Reshaping a four-helix minibinder against an oxidase-family domain

The target is a pyridoxamine 5'-phosphate oxidase N-terminal domain-containing protein from Lactobacillaceae. The binder is a minibinder of 93 residues, built from four helices. Nothing here has been tested at the bench: the structures, and every effect on binding, are a model's predictions.

Target sequence: MAKLTPEMKDLMDKGLAFLATADENGNPQVGPKGTMRVYDDEHLIYNEETGRQAWHNIQATGKAAVAFHPTPGLKGFRVEGKAKTYTDGPYMEAAKKFVEGTKLPQPLAAVIINVDRIVTLDAGPDAGKELANDPVKD

Starting design: SSEEKFDELMLKFAKILMKKLKELKKNNDDGVEEDIEEMIDTVAELYELNKSGKKDKKKIRKLFKYLVSKLYELNPDEIDDEFMELIDEIMSS

A model of the two together, with the target as the first chain:
């Protein structure tokens, strides 16, 4: 299990996340998730608002990847992990709370992505290196 | 200051995006009208929060990121490079 660093959390706060999923036949999909954010050091959360292909892909395969690379900039990273959808419980309550007091759409579900693997996308000699396996636990 | 620059960039973003959304609404693009209405409501909220004395930056950034994600999904033909540079500058601030 990998853990997010303060720098990674800052990049996620400022930048736009792109979510990658695949269906049971391996057909990939990539798209932006404007509500993607840190739930805790080992979990990401986003609000599922449409119930379209990413929802179906996660139901079928239970896996996702999330890339964060703000522009302009030479820093970024990718999270890979198990993913699961929740329509009730504390994750769903967190998704509802996220949009509380705003005009943002109500969530159909909360999607939780485990931070199982982190790979740097920083430009330079370390590009593509796996980061969070080295700092495994606090 | 950095906060004054962020506020100025965000105001510019909100004004430009609102104008574009209203143009798209008048053209009545099939399949996206509901998304456009939701974005208009969200931009109006962003504008009012950005103008307010309380300056809830966390909420402003939350609305901004949602709007940018929807803008990428709409993929409108008439977004110029200057507007995209504005978005990038806000995201790096």

In the modelled complex, the binder's helix 3 runs through the middle of the interface. Its Lys59 and Leu63 lie on the target loop around Thr102 and Leu104, Lys62 hydrogen-bonds to the backbone of the target's Phe98, and Lys65 does the same with the backbone of Met12, Asp13 and Gly15. Tyr66 rests on Glu49, Leu104 and Pro105, while Ser69 and Glu73 meet Pro32, and Tyr72 covers Leu16 and Phe18. Helix 2 adds Glu45, against Thr102 and Lys103. Helix 4 adds Asp88, Met91 and Ser92, near Thr71, Leu16 and Pro72. Each round below is compared with the working design, the best one so far.

Round 1 makes a single swap, K62E, in the middle of helix 3. Lys62 hydrogen-bonds to the backbone of the target's Phe98 and also touches Leu104. The swap is expected to hurt binding, so the working design stays as it is. Glu62 still lies against Phe98 but loses the hydrogen bond and Leu104. Lys59 picks up a bond to the Phe98 backbone, apparently not enough to make up for reversing the charge at 62.

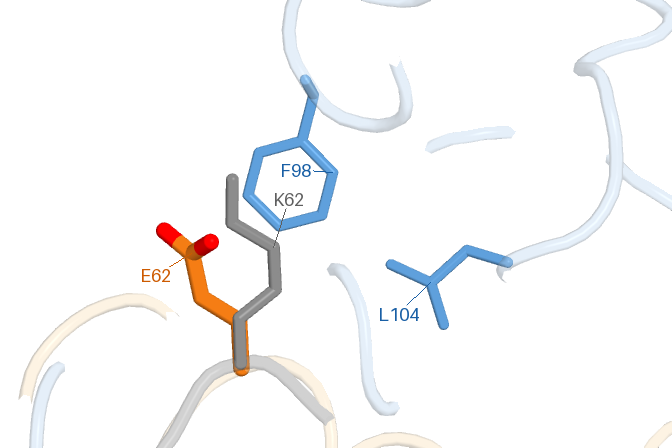
K62E, with the old side chain in gray, the new one in orange and the target's Phe98 and Leu104 in blue. These views use one predicted model apiece and draw its polar contacts as dashes; a bond that most other predictions lack is treated as absent in the text.

Round 2 combines E38T, K62E, K65R and S69F. Glu38 only grazes the target's Pro105, Lys62 has the Phe98 contacts just described, Lys65 holds the backbone of Met12, Asp13 and Gly15, and Ser69 sits on Pro32. Together these swaps are expected to hurt badly, and they are dropped. The model can't place this variant reliably on the target, so there are no new contacts to read, and the damage can't be pinned on any one swap.

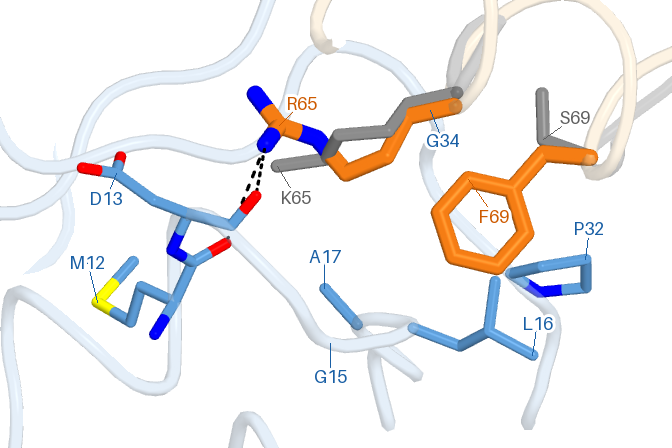
K65R and S69F, near the target's Met12, Asp13, Gly15, Leu16, Ala17, Pro32 and Gly34.

Round 3 tries K59Y, at the start of helix 3, where Lys59 lies against the target's Thr102. The prediction is a loss, and Lys59 stays. Tyr59 keeps the Thr102 contact, but the neighboring Glu45 loses its contacts with Thr102 and Lys103, including its hydrogen bond to the Lys103 backbone. A likely reason is that the bulkier aromatic ring disturbs Glu45.

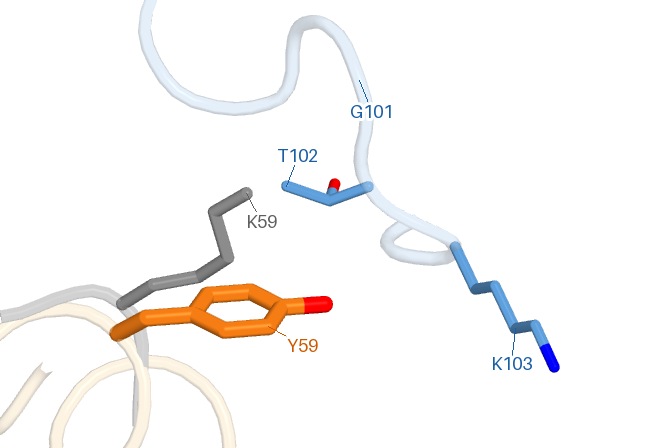
K59Y, beside the target's Gly101, Thr102 and Lys103.

Round 4 is Y66F, which removes only a hydroxyl group. Tyr66 covers the target's Glu49, Leu104 and Pro105. Binding is expected to stay about where it was, so the working design keeps its tyrosine. Phe66 touches the same three residues, and Glu38 now reaches Pro105. The ring seems to do the work here, with the hydroxyl adding little.

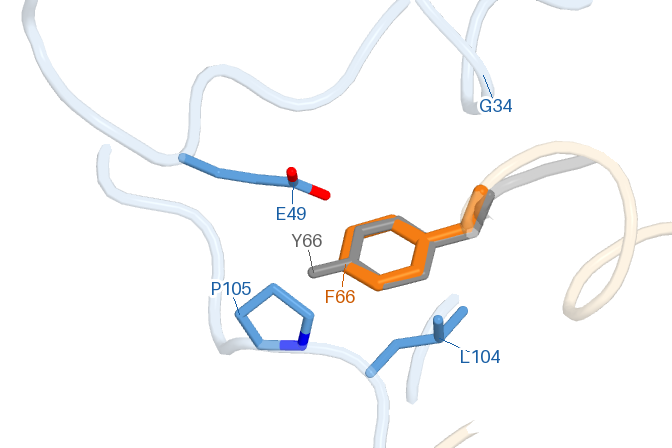
Y66F, over the target's Gly34, Glu49, Leu104 and Pro105.

Round 5 brings R61E, V68I, E73Q and M91L. Arg61 lies on the target's Lys14, Val68 brushes Leu16, Glu73 sits on Pro32, and Met91 covers Gly15 and Leu16. The set is expected to hurt a great deal, and none of it is kept. Glu61 has no steady contact, Gln73 and Leu91 touch the target only lightly, and Tyr72 comes away from Leu16 and Phe18. A new salt bridge from Asp35 to the target's Arg52 doesn't rescue it. The losses around Leu16 are a plausible cause, but the swaps can't be separated.

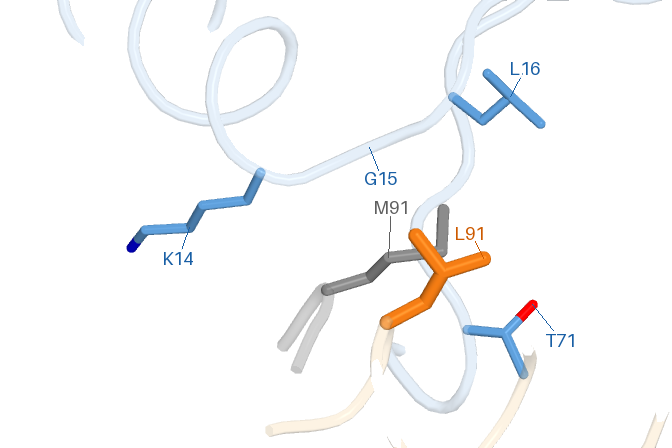
M91L, near the target's Lys14, Gly15, Leu16 and Thr71.

Round 6 is K65E alone, at the lysine that hydrogen-bonds to the backbone of the target's Met12, Asp13 and Gly15. Binding is expected to suffer severely, and Lys65 stays. No dependable placement comes out of the model, so the new contacts are unknown. Still, with only one swap made, the change itself is to blame, and the reversed charge is the likely problem.

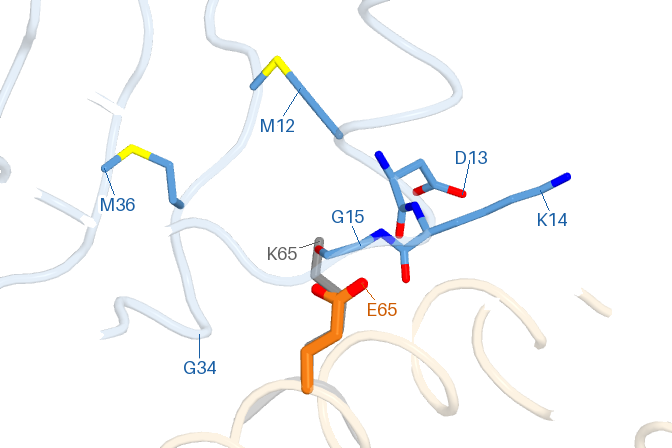
K65E, laid onto the earlier design's pose, with the target's Met12, Asp13, Lys14, Gly15, Gly34 and Met36.

Round 7 groups E38M, K59Q, E73S and S93L. Glu38 grazes the target's Pro105, Lys59 lies on Thr102, Glu73 sits on Pro32, and Ser93 brushes Lys14. Little overall change is expected, and the working design carries on without them. Met38 makes fuller contact with Pro105, while Gln59 and Ser73 hold their partners more loosely and Leu93 is no closer than the serine was. Gains and losses may simply offset each other.

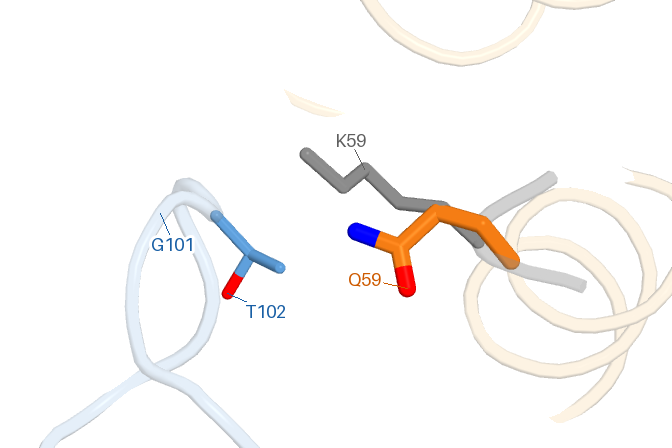
K59Q, beside the target's Gly101 and Thr102.

Round 8 is E45Q on helix 2. Glu45 touches the target's Thr102 and Lys103 and hydrogen-bonds to the Lys103 backbone. This swap is expected to help, and it is carried forward. Gln45 keeps all of that and adds a hydrogen bond to the Gly101 backbone, which probably accounts for the gain. Glu38 and Asp41 also settle onto Pro105 and Lys103, although Met91 loses Gly15.

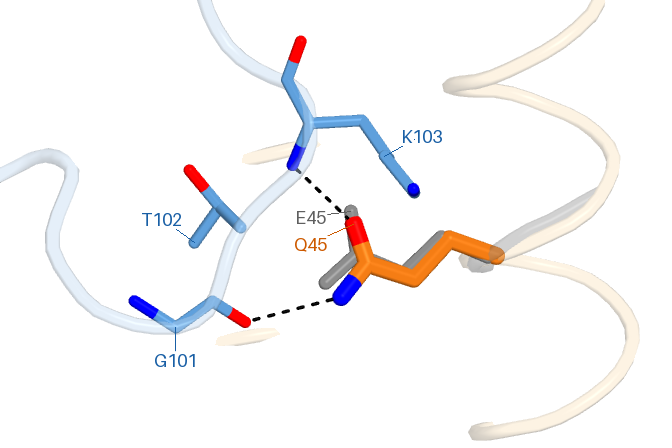
E45Q, against the target's Gly101, Thr102 and Lys103.

Round 9 adds D41E, K65R, S69R and S92E to the design with Gln45. Asp41 lies on the target's Lys103, Lys65 holds the backbone of Met12, Asp13 and Gly15, Ser69 touches Pro32 and hydrogen-bonds to the Gly34 backbone, and Ser92 grazes Pro72. A large loss is expected, and the working design is unchanged. Again the variant has no trustworthy placement, so the contacts offer no explanation and no single swap can be blamed.

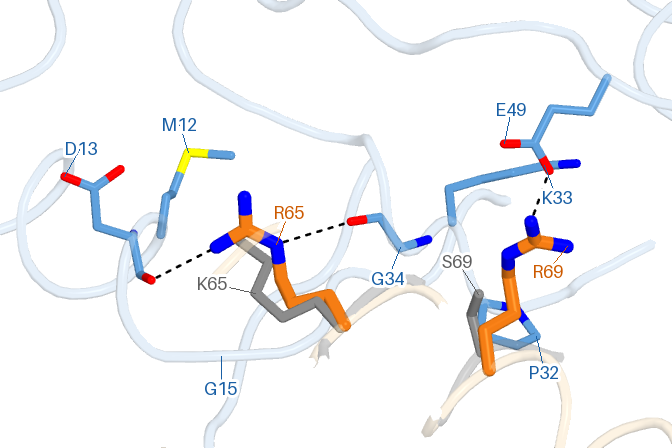
K65R and S69R, near the target's Met12, Asp13, Gly15, Pro32, Lys33, Gly34 and Glu49.

Round 10 makes E38K, T42V, S69A and M91F. Glu38 lies on the target's Pro105, Thr42 skims Lys103 and Leu104, Ser69 has its contacts with Pro32 and Gly34, and Met91 lies on Leu16. Together they are expected to help, and all four are carried forward. Val42 now sits firmly on Lys103 and Leu104, Ala69 reaches both Leu16 and Pro32, and Phe91 spreads over Lys14, Gly15 and Leu16. There are costs: Lys65 keeps only its bond to the Met12 backbone, and Lys70 comes close to the like-charged Arg52. Added nonpolar contact is the likely benefit, though the round doesn't show which swap supplies it.

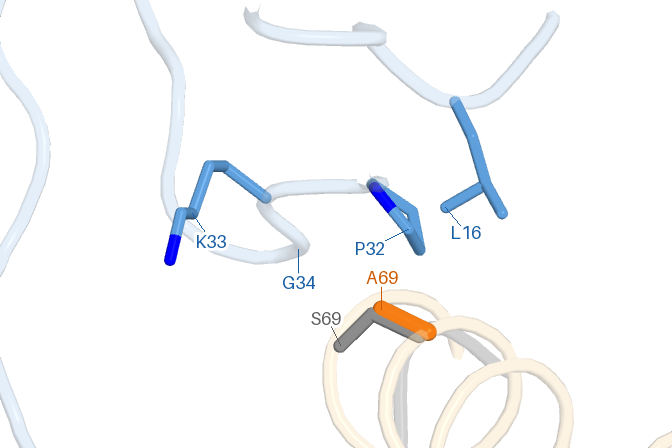
S69A, near the target's Leu16, Pro32, Lys33 and Gly34.

Round 11 repeats K65E in this new setting, where Lys65 hydrogen-bonds to the backbone of the target's Met12. It is expected to hurt badly, and the lysine stays. This time the variant can be placed: Glu65 loses the bond and only skims Asp13, Gly15, Leu16 and Gly34. Putting a negative charge close to Asp13 is probably part of the trouble.

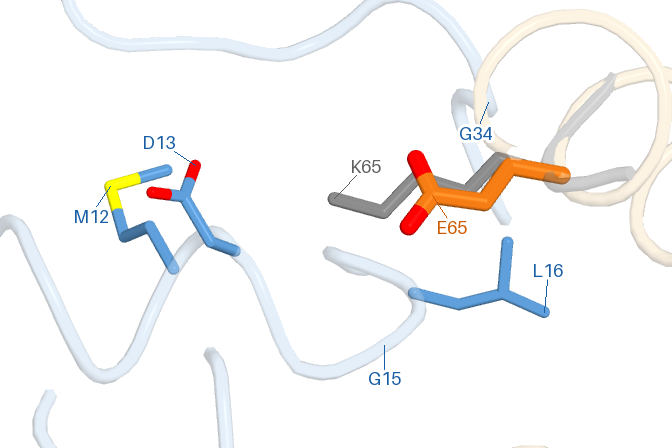
K65E in the newer design, near the target's Met12, Asp13, Gly15, Leu16 and Gly34.

Round 12 is D88E on helix 4, where Asp88 brushes the target's Thr71 and Pro72. No real change is expected, and Asp88 remains. The longer Glu88 does form a hydrogen bond with Thr71, but the salt bridge between Asp35 and the target's Arg52 disappears, which may cancel the benefit.

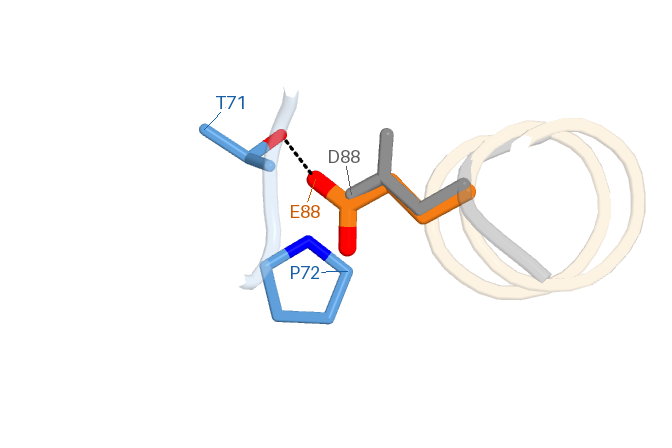
D88E, beside the target's Thr71 and Pro72.

Round 13 keeps D88E company with K25Y, D41P and K55P. Lys25 and Lys55 have no steady contact with the target, Asp41 skims Lys103, and Asp88 is as before. Binding is expected to hold roughly level, so none of the four is adopted. Pro41 lies more closely on Lys103 and Glu88 bonds to Thr71 again, while Tyr25 and Pro55 stay clear of the target. The extra contacts don't seem to buy anything.

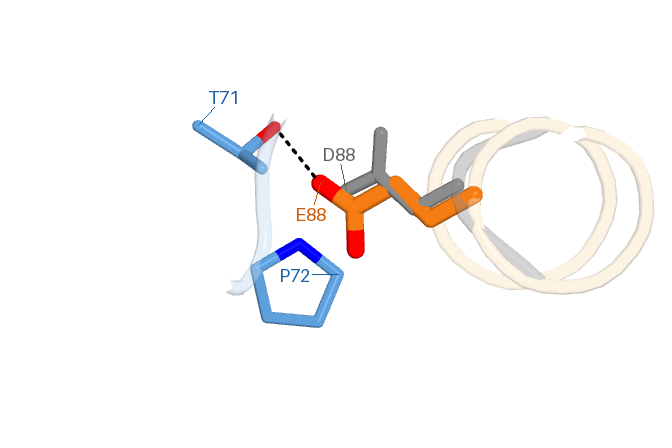
D88E, made alongside other swaps, with the target's Thr71 and Pro72.

Round 14 is A69L, where Ala69 nestles against the target's Leu16 and Pro32. The expected harm is large, and alanine stays. Leu69 touches the same two residues, and Lys65 even regains hydrogen bonds to the backbone of Asp13 and Gly15. But Tyr66 loses Glu49, Val68 loses Leu16, and the Asp35 salt bridge goes. The larger side chain probably crowds this spot.

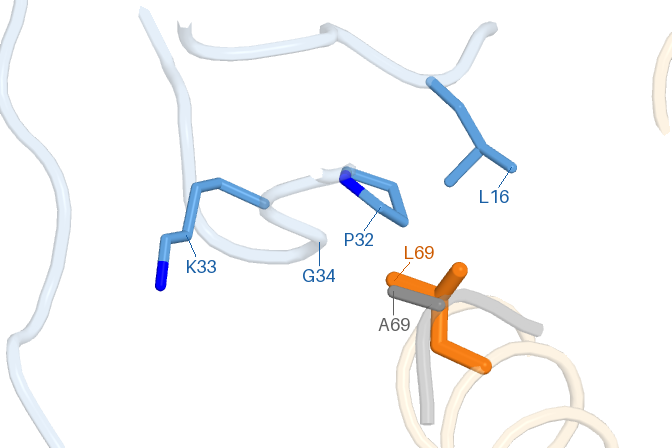
A69L, near the target's Leu16, Pro32, Lys33 and Gly34.

Round 15 tests D41Y, Q45D, K59Y and Y72V. Asp41 skims the target's Lys103, Gln45 bonds to the backbone of Gly101 and Lys103, Lys59 lies on Thr102, and Tyr72 covers Leu16 and Phe18. The set is expected to weaken binding greatly and is set aside. Asp45 keeps only Lys103, and Val72 shifts to Pro32, leaving Leu16 and Phe18. Tyr59 does gain a bond to the Gly101 backbone. Losing the large ring at 72 and the bonds at 45 may both matter, but the round can't divide the blame.

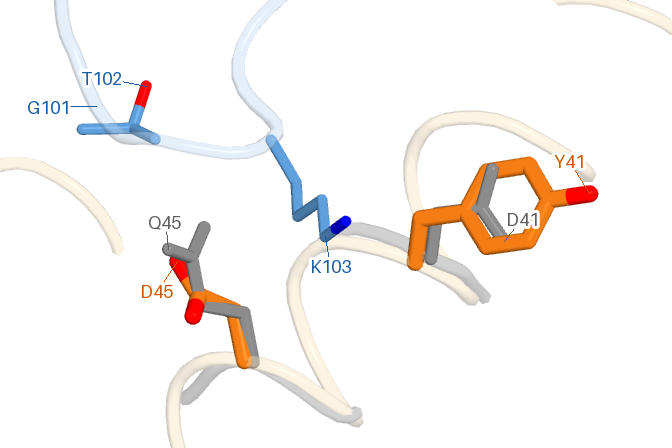
Q45D and D41Y, near the target's Gly101, Thr102 and Lys103.

Round 16 consists of Q45E, K59E, E73Q and F91V. Gln45 and Lys59 have the contacts just given, Glu73 sits on the target's Pro32, and Phe91 covers Lys14, Gly15 and Leu16. Binding is expected to be worse, and the working design stands. Glu45 loses the Gly101 bond, Glu59 has no steady contact, and Val91 no longer reaches Gly15 or Leu16, though Gln73 gains a bond to the Pro32 backbone. The smaller side chain at 91 likely covers less, but its share of the loss is unknown.

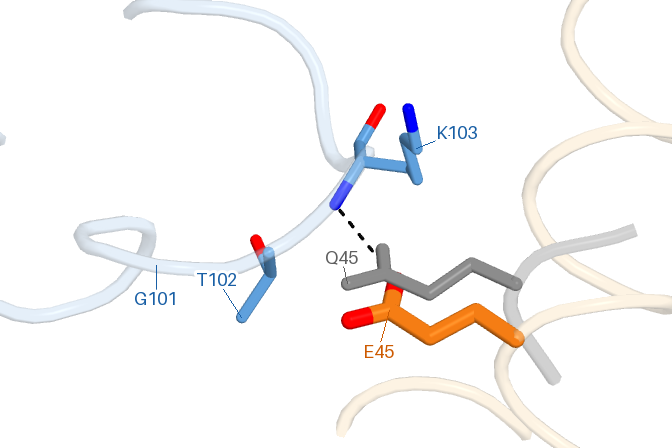
Q45E, beside the target's Gly101, Thr102 and Lys103.

Round 17 alters four helix 3 positions at once: K59R, K62N, L63E and K65L. Lys59 lies on the target's Thr102, Lys62 hydrogen-bonds to the Phe98 backbone, Leu63 sits on Thr102 and Leu104, and Lys65 bonds to the Met12 backbone. Severe harm is expected, and all four are rejected. The model gives no reliable placement, so the contacts are silent on the cause. A charge in place of the nonpolar Leu63 is one plausible contributor.

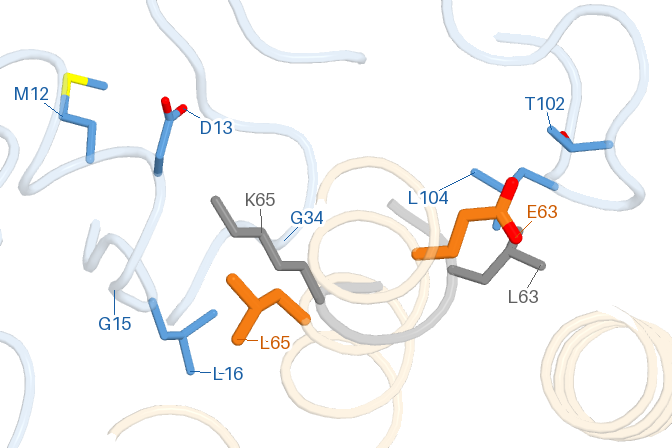
K65L and L63E, near the target's Met12, Asp13, Gly15, Leu16, Gly34, Thr102 and Leu104.

The best design overall is the one set in round 10, carrying E38K, T42V, E45Q, S69A and M91F. It is expected to bind far better than the start, and its modelled interface is a confident one.

Final design: SSEEKFDELMLKFAKILMKKLKELKKNNDDGVEEDIEKMIDVVAQLYELNKSGKKDKKKIRKLFKYLVAKLYELNPDEIDDEFMELIDEIFSS

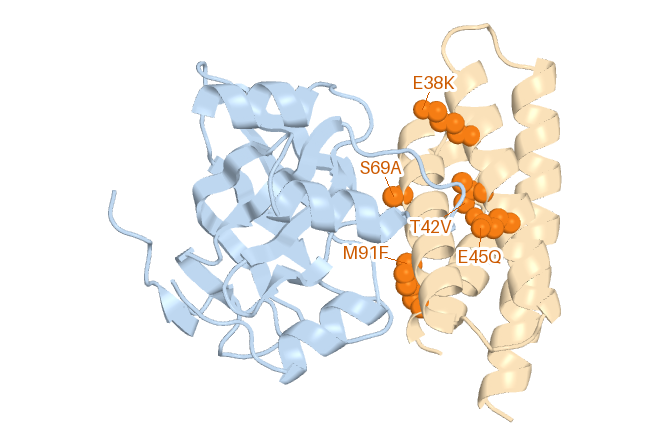
The whole final complex, with the target in pale blue, the binder in pale orange, and the side chains that differ from the start as orange spheres.

For this target, the predictions favor a helix 3 that keeps its lysines. Lys65 is the clearest case: glutamate there is expected to hurt badly in both settings, and the sets containing arginine or leucine do badly too, though those came with other swaps. Lys62 should also stay, since glutamate alone is expected to hurt. At 66, an aromatic ring is what counts, with or without the hydroxyl. Position 69 calls for something small: leucine alone is expected to do serious harm, and alanine belongs to a set that helps.

On helix 2, glutamine at 45 suits the Gly101 to Lys103 loop better than glutamate. Position 59 tolerates less than its simple contact suggests, as tyrosine alone is expected to hurt. Around Leu16 and Leu104, the predictions lean toward nonpolar cover: phenylalanine at 91, valine at 42, leucine at 63 and tyrosine at 72. That advice is less certain, because each was changed only alongside others. The things to avoid are negative charge at 62 or 65 and bulk at 69. Extending Asp88 to glutamate gains a contact, but no expected benefit.